# Reading a nanobody interface with a CENP-V/GFA domain

The target is a bacterial CENP-V/GFA domain-containing protein.

Target sequence: MQNGSCLCGAVAFTIDGELSQPSACHCGQCRKQSGHVWSSTWTHQDHLSFTASDTLTWFRASDTARRGFCRSCGSFLFWQHNDEDTISISMGALSEPTGLTLSKHIFVADKGDYYDITDDLPQRAQ

Starting nanobody, numbered sequentially rather than by an antibody scheme: QVQLVESGGGLVRTGGSLRLSCAASGSISFESIVKWYRQAPGLQREWIATIGLFERIKYASSVEGRFTGSRENEETVYLYLNNLEPEDTAVYYCEVHFGFSDRSYWGQGTQVTVSS

Structure prediction before any mutation:
């Protein structure tokens, strides 16, 4: 069981289930919302339970996907395809120790120009 | 850019089986969602299967139990069509949705024809 929250604690949750090894997303939407590369894990939404969620707010990023954040503190917490039962969860929202290690970079074709990737992890253009 | 190619369609008798594939020029990672659709002549495109994250697979009720999706690798996914019926005749399409970038790509389609 893993715990997580936004910065202010007004969104708080537990995860009881398998979590993926995290990826770092370099796409434009993730960079705009998180302020830099967004690292996330994912699981089936049935594994996720909220202990507090009154400030959880969803931004409809497109016809197909939404992005969850805390309207009190601004923390970007979740990404979800509207029709899927899986959910992506910000690595920064998880309580430590997570037991997870960054495994790859994705959407590197959209990488910002202001940084370099200096580790040896696999990179996917998309 | 990502280019998608469906293949594996053809003519088959009622009760027969086919394996469709959707292949991408770039990798189709597990962070992408692959959907299968079909479109019969004169009808609207119909969703039939989603191969989602954690290899979770959902099917439309019309094909559940007969069709099975799978990922072969980062570049190829399959849809196994079993116990085919004439009403399964359609052009079958794959769509890859690269979620975080909110981009979708479609293949050209592959024709499946099921004879009596």
């Amino acid at each position: 069981m893993q715990n997580g929250s936004c910065l202010c604690g007004a969104v708080a949750f537990t995860i009881d289930g398998e979590l993926s090894q995290p990826s770092a997303c370099h796409c434009g939407q993730c960079r705009k919302q998180s302020g830099h590369v967004w690292s996330s894990t994912w699981t089936h939404q049935d594994h996720l339970s909220f202990t507090a969620s009154d400030t959880l707010t969803w931004f409809r990023a497109s016809d197909t996907a939404r992005r969850g954040f805390c309207r009190s503190c601004g923390s970007f917490l979740f990404w979800q395809h509207n029709d899927e039962d899986t959910i992506s969860i910000s690595m920064g929202a998880l309580s430590e120790p997570t037991g997870l290690t960054l495994s790859k970079h994705i959407f590197v074709a959209d990488k910002g120009d202001y940084y370099d990737i200096t580790d040896d992890l696999p990179q996917r253009a998309q | 850019q990502v280019q998608l190619v469906e293949s594996g369609g053809g003519l088959v008798r009622t009760g027969g089986s086919l394996r469709l594939s959707c292949a991408a020029s770039g990798s189709i990672s597990f962070e992408s969602i692959v959907k299968w659709y079909r479109q019969a002549p004169g009808l609207q495109r119909e969703w039939i299967a989603t191969i989602g994250l954690f290899e979770r697979i959902k099917y439309a009720s019309s094909v559940e139990g007969r069709f099975t999706g799978s990922r072969e690798n980062e570049e190829t996914v399959y849809l196994y069509l079993n116990n085919l019926e004439p009403e399964d005749t359609a052009v079958y399409y794959c769509e890859v949705h690269f979620g975080f970038s909110d981009r979708s790509y479609w293949g050209q389609g592959t024709q499946v024809t099921v004879s009596s």

All structures and binding outcomes here are computed predictions, not measurements.

## CDR2 and the CDR3 tip

Round 1 combines p.Leu53Val, p.Phe54Ser and p.His97Tyr in the nanobody. The takeaway is that predicted binding holds steady. Both smaller CDR2 residues still meet target Trp42, and Tyr97 keeps the hydrogen bond to target Thr64 while adding packing against target His81. That may offset losses such as the salt bridge from binder Lys35 to target Asp83. The starting design remains the incumbent, the best so far.

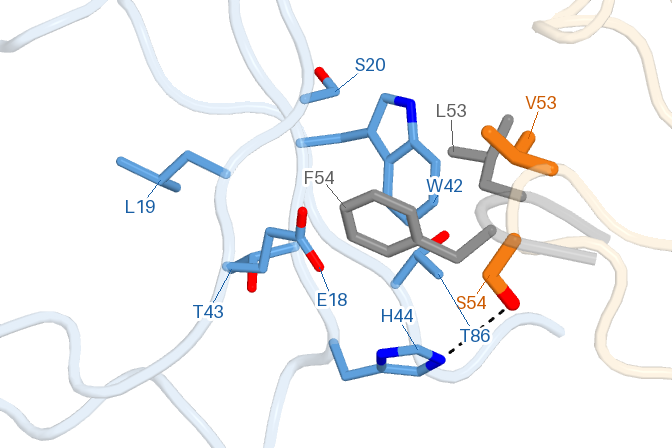
The p.Phe54Ser and p.Leu53Val substitutions near target Trp42, His44 and Thr86, with old side chains gray, new ones orange and target residues blue. Dashes in these pictures mark polar contacts in a single prediction; the text counts only contacts that most of the models share.

In round 2, the predicted outcome of p.Lys58Asn with p.Gly99Tyr is a loss of engagement. Binder Lys58 only grazes target Asp83, as Gly99 does target Trp79 and Phe107. The variant cannot be placed reliably and is dropped. A tyrosine may not fit where glycine sits, although the substitutions are not tested separately.

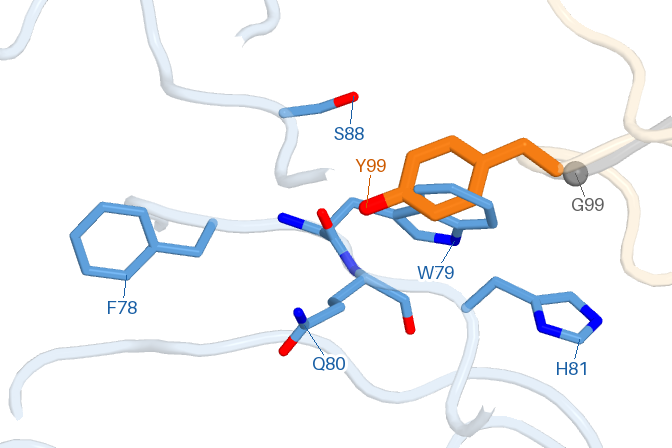
The p.Gly99Tyr substitution, laid onto the incumbent's pose, beside target Trp79, His81 and Ser88.

With p.Phe54Val, p.Lys58Asn and p.Phe100Leu applied in round 3, binding is expected to be reduced. In the incumbent, Phe100 nestles among target Cys25, Cys30, Trp38, Trp79, Ser88, Ile106 and Phe107. Leucine plausibly fills this largely hydrophobic pocket less well, but with accompanying changes and no dependable pose, that is only an inference. The incumbent stays.

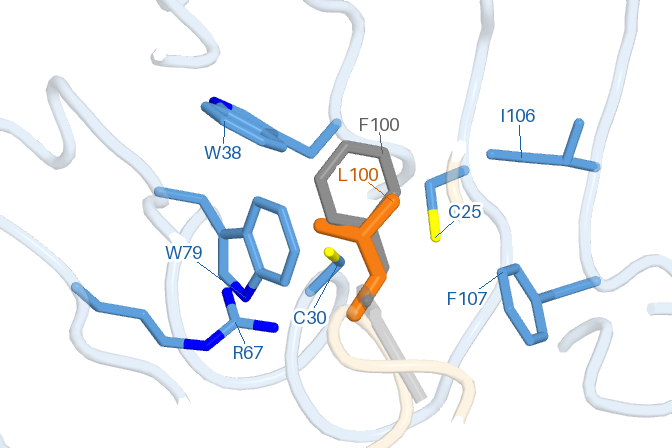
The p.Phe100Leu substitution among target Cys25, Cys30, Trp38, Trp79 and Ile106.

Introduced in round 4, p.Leu53Arg and p.Phe98Leu produce a gain in predicted binding. Leu53 simply rests against target Trp42 and Thr86, whereas Arg53 keeps the tryptophan contact and hydrogen-bonds to target Thr86 and Ser88. Its long stem and polar tip seem well suited to an aromatic ring bordered by hydroxyls. In CDR3, Leu98 retains the phenylalanine's partners, target Phe107 and Gln126. Neither substitution is isolated, and both go forward.

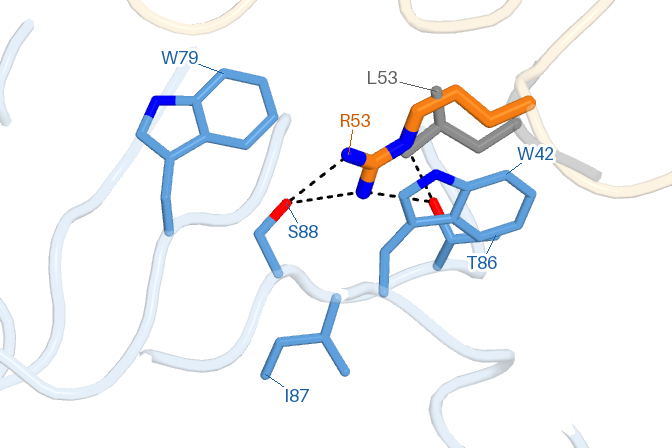
The p.Leu53Arg substitution beside target Trp42, Thr86 and Ser88.

Round 5 brings p.Ile33Glu and p.Arg53Glu, and the takeaway is that predicted binding deteriorates sharply. No trustworthy pose emerges. In the incumbent, Ile33 of CDR1 lies against target His81 and Glu84, and Arg53 bonds to target Thr86 and Ser88. The new carboxylates would probably be repelled by the target's acidic loop of Asp83, Glu84 and Asp85. Both are discarded.

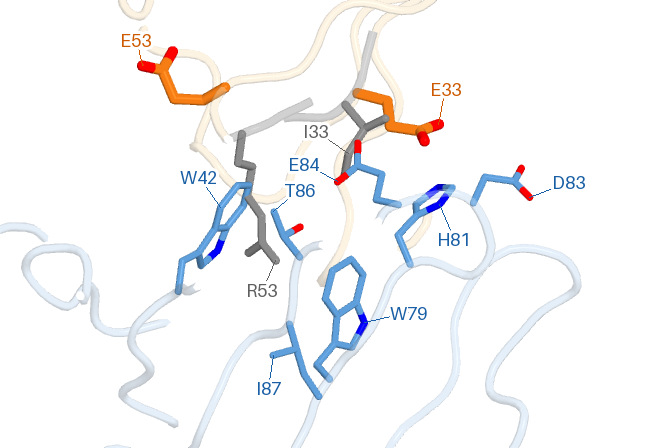
The p.Arg53Glu and p.Ile33Glu substitutions near target Trp42, His81, Asp83 and Glu84.

## CDR1 and the CDR3 contact surface

For p.Ser27Lys in round 6, the computed outcome is essentially no change in engagement. This CDR1 position trades a glancing contact with target Arg124 for one with target Gln126. Binder Ser29 gains a backbone hydrogen bond to that glutamine, but position 27 itself looks peripheral, and serine stays.

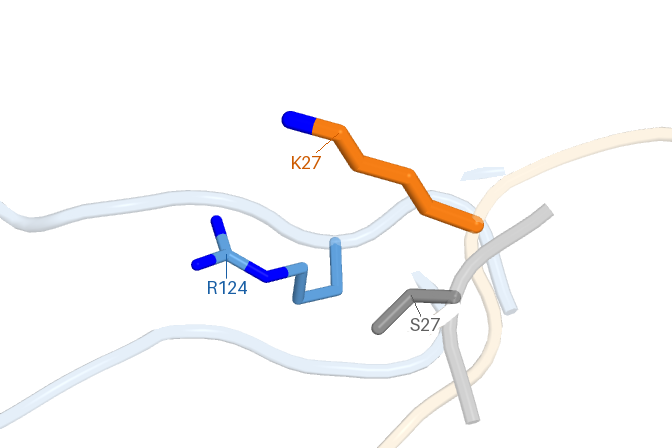
The p.Ser27Lys substitution near target Arg124.

With p.Phe100Asp applied in round 7, modelled binding is greatly reduced, and the nanobody has no convincing placement. Here the effect belongs to one position. Replacing the ring enclosed by target Cys25, Cys30, Trp38, Trp79 and Ile106 would leave a cavity and bury a charge, a likely reason for the loss. Phenylalanine is retained.

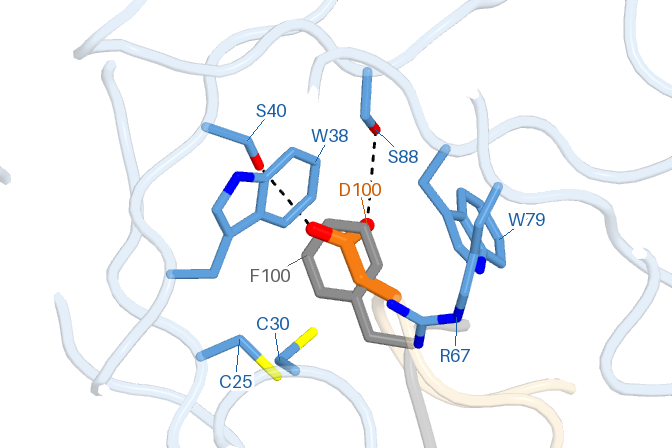
The p.Phe100Asp substitution among target Cys25, Cys30, Trp38, Arg67 and Trp79.

Introduced into the incumbent in round 8, p.His97Ile produces no net change in predicted binding. His97 hydrogen-bonds to target Thr64 and lies against target Trp79 and His81, while isoleucine keeps only His81. New packing elsewhere, including binder Phe100 against target Phe107, may compensate. Histidine stays, though its hydrogen bond appears dispensable.

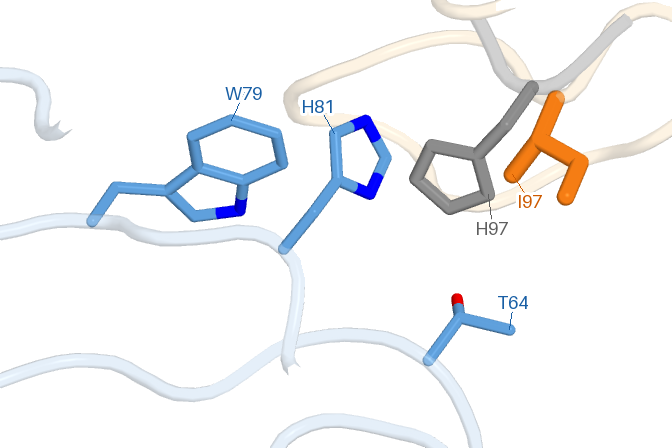
The p.His97Ile substitution beside target Thr64, Trp79 and His81.

The takeaway for p.Phe30Asp, in round 9, is that predicted binding improves. Phe30 in CDR1 has no stable partner, and Asp30 only brushes target Lys104, so direct contacts explain little. Exchanging an idle hydrophobic ring for a negative charge near a lysine may help electrostatically. Meanwhile, binder Arg53 shifts its packing from target Trp42 to Trp79. Asp30 joins the incumbent.

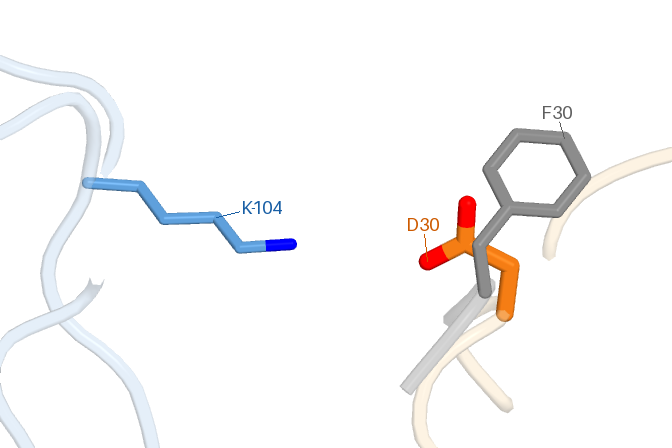
The p.Phe30Asp substitution near target Lys104.

## Around the target's Glu84 and Trp79

In round 10, the predicted outcome of p.Glu31Tyr with p.Gly52Thr is a loss. Tyr31 gains a hydrogen bond to target Ser23 and packing against target Trp42, but gives up the glutamate's salt bridge to target Lys104. Thr52 presses on target Glu84, which glycine hardly reaches. Either the lost charge or the branched threonine could be responsible, and neither substitution is kept.

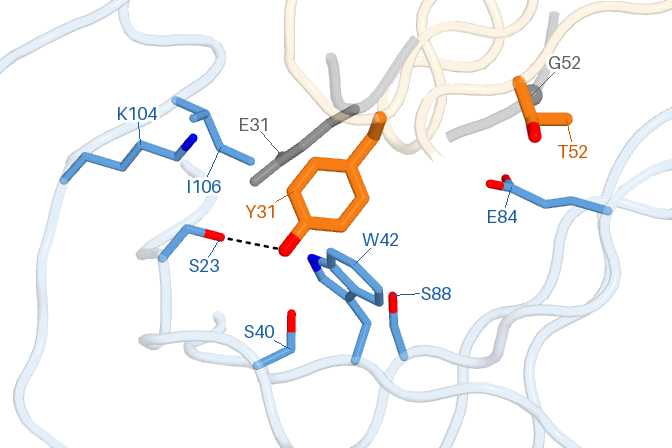
The p.Glu31Tyr and p.Gly52Thr substitutions with target Ser23, Trp42, Glu84 and Lys104.

With p.Ile33Val, p.Gly52Ala and p.Phe54Ser applied in round 11, binding is expected to be enhanced. Val33 preserves the contacts with target His81 and Glu84, and Ala52 settles its methyl group against that same glutamate. Ser54 gives up the ring's packing on target Trp42, which binder Arg53 now regains. Compact side chains may let this surface seat better, though the credit cannot be divided. All three go forward.

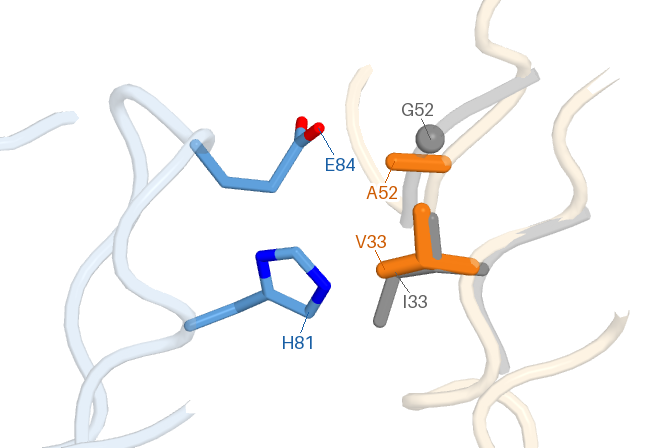
The p.Ile33Val and p.Gly52Ala substitutions beside target His81 and Glu84.

Introduced in round 12, p.Ala52Thr and p.Gly99Met produce a loss in modelled binding. Thr52 still meets target Glu84, and Met99 lies against target Trp79, which glycine only skims. Binder Arg53 even gains a salt bridge to target Glu84, although binder Arg103 loses its hydrogen bond to target Gln126. The contacts do not readily explain the result; crowding or loop strain might. The incumbent stands.

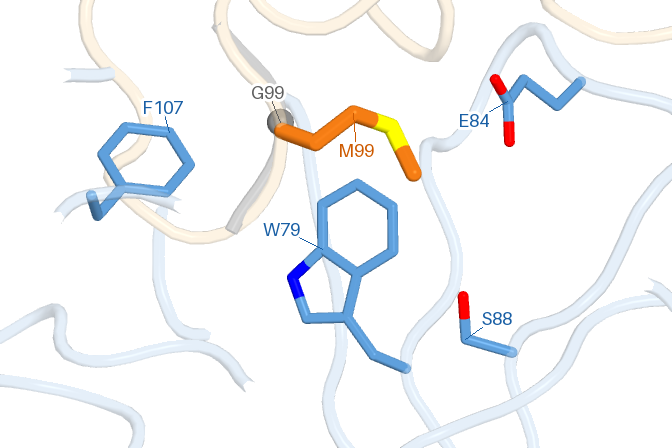
The p.Gly99Met substitution among target Trp79, Glu84, Ser88 and Phe107.

Round 13 combines p.Glu31Tyr, p.Gly99Met and p.Ser101Asn, and the takeaway is that predicted binding deteriorates severely. Glu31 makes only light contact in this incumbent, while Tyr31 spreads across target Ser23, Trp42, Lys104, Ile106 and Phe107. Met99 reaches target Trp79 and Glu84, and Asn101 adds target Cys27. However, binder His97 loses target His81, and binder Arg103 again loses its bond to target Gln126. The added bulk may disturb the fit despite the extra contact, and the variant is set aside.

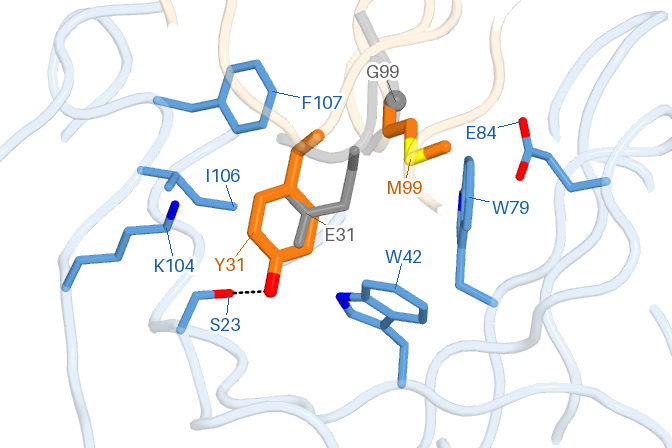
The p.Glu31Tyr and p.Gly99Met substitutions with target Ser23, Trp42, Trp79 and Lys104.

## The target's C-terminus and aromatic face

For p.Ser29Leu with p.Arg53Ile in round 14, the computed outcome is a large loss of engagement. Ser29 touches target Phe107 and makes a backbone hydrogen bond with target Gln126, but Leu29 finds no lasting partner. Ile53 cannot reproduce arginine's hydrogen bonds to target Thr86 and Ser88, and it also leaves target Trp42. Either site could account for the drop, and both substitutions are discarded.

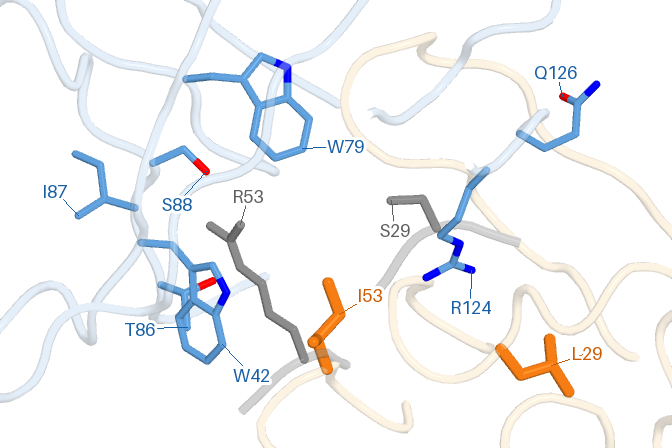
The p.Arg53Ile and p.Ser29Leu substitutions with target Trp42, Thr86, Ser88 and Gln126.

With p.Leu98Ile applied in round 15, predicted binding is greatly reduced. Isoleucine keeps leucine's contact with target Phe107 and adds target Gln126, so its own packing offers no explanation. Elsewhere, hydrogen bonds from binder Ser29 to target Gln126 and from binder Lys58 to target Asp83 disappear as others form. Since both leucine and phenylalanine are accommodated here, branching at the beta carbon may be what unsettles the loop. Leucine stays.

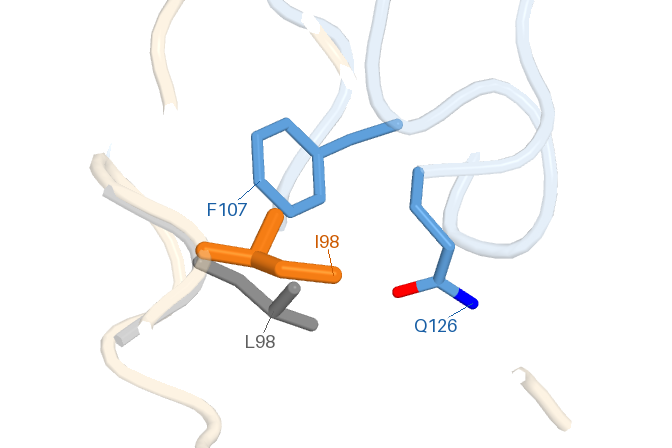
The p.Leu98Ile substitution beside target Phe107 and Gln126.

Introduced in round 16, p.Arg53Ile and p.Gly99Leu produce a large loss in predicted binding. There is no reliable pose to inspect. The pair removes the side chain that bonds to target Thr86 and Ser88 and adds bulk beside target Trp79, either of which may be costly. The incumbent is unchanged.

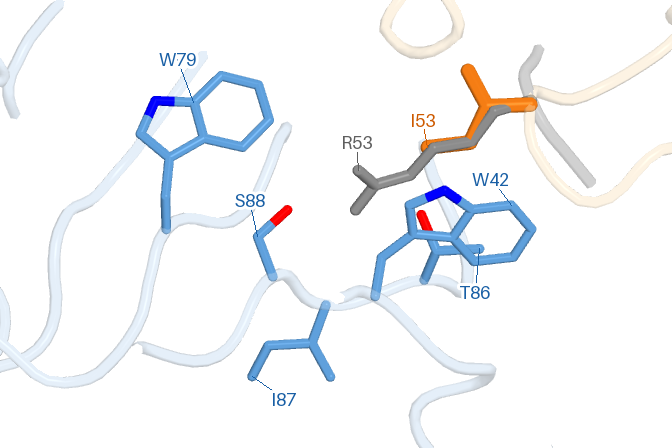
The p.Arg53Ile substitution near target Trp42, Trp79, Thr86 and Ser88.

The takeaway for p.Arg56Lys with p.Gly99Met, in round 17, is that modelled binding deteriorates steeply. Lys56 preserves the salt bridge to target Asp85 but loses arginine's packing against target His44. Met99 meets target Trp79 and His81, while binder Val33 and Ala52 lose target His81 and Glu84, respectively. This suggests that methionine displaces its neighbours, though the lysine may contribute. Neither is kept.

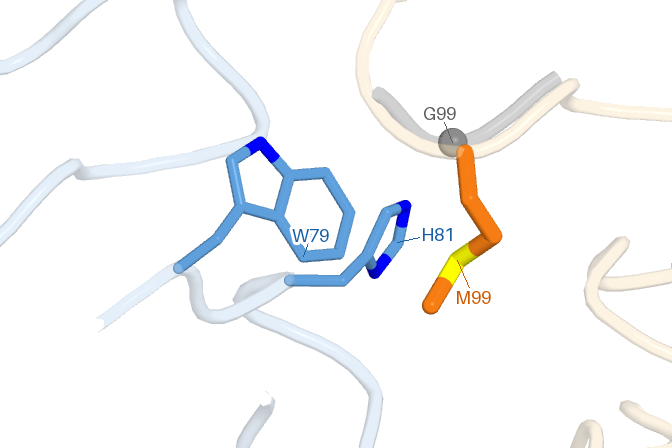
The p.Gly99Met substitution beside target Trp79 and His81.

## The whole interface

The best design is the incumbent from round 11, carrying p.Phe30Asp, p.Ile33Val, p.Gly52Ala, p.Leu53Arg, p.Phe54Ser and p.Phe98Leu. Its predicted binding is far better than the starting nanobody's, and its interface is modelled with moderate confidence.

Final sequence: QVQLVESGGGLVRTGGSLRLSCAASGSISDESVVKWYRQAPGLQREWIATIARSERIKYASSVEGRFTGSRENEETVYLYLNNLEPEDTAVYYCEVHLGFSDRSYWGQGTQVTVSS

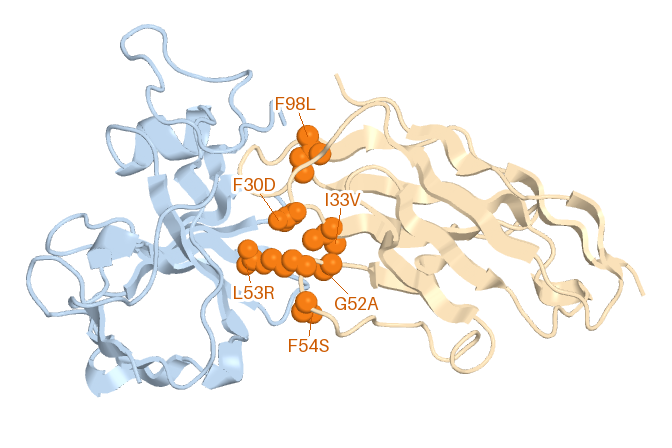
The final complex, with the target pale blue, the nanobody pale orange and side chains that differ from the start as orange spheres.

The predictions favor a CDR3 that places Phe100 in the target's cysteine- and tryptophan-lined pocket, with Leu98 against target Phe107 and glycine between them. Every variant that enlarges binder position 99 fares worse, although each carries other changes too.

In CDR2, they favor Arg53 reaching target Trp42, Thr86 and Ser88, and a small Ala52 that joins CDR1's Val33 against target Glu84. These preferences come from combined substitutions. Charges are complementary in the final model: binder Lys35 and Arg56 pair with target Asp83 and Asp85, while binder Asp30 forms salt bridges with target Lys104 and Arg124. Binder positions 27 and 97 appear more forgiving, and position 54 does not need a ring.

On the binder, the predictions argue against aspartate at 100 and isoleucine at 98, each tested alone. Less directly, they disfavor acids at 33 and 53, isoleucine at 53, threonine at 52, tyrosine at 31 and bulk at 99, even where a larger side chain touches more of the target.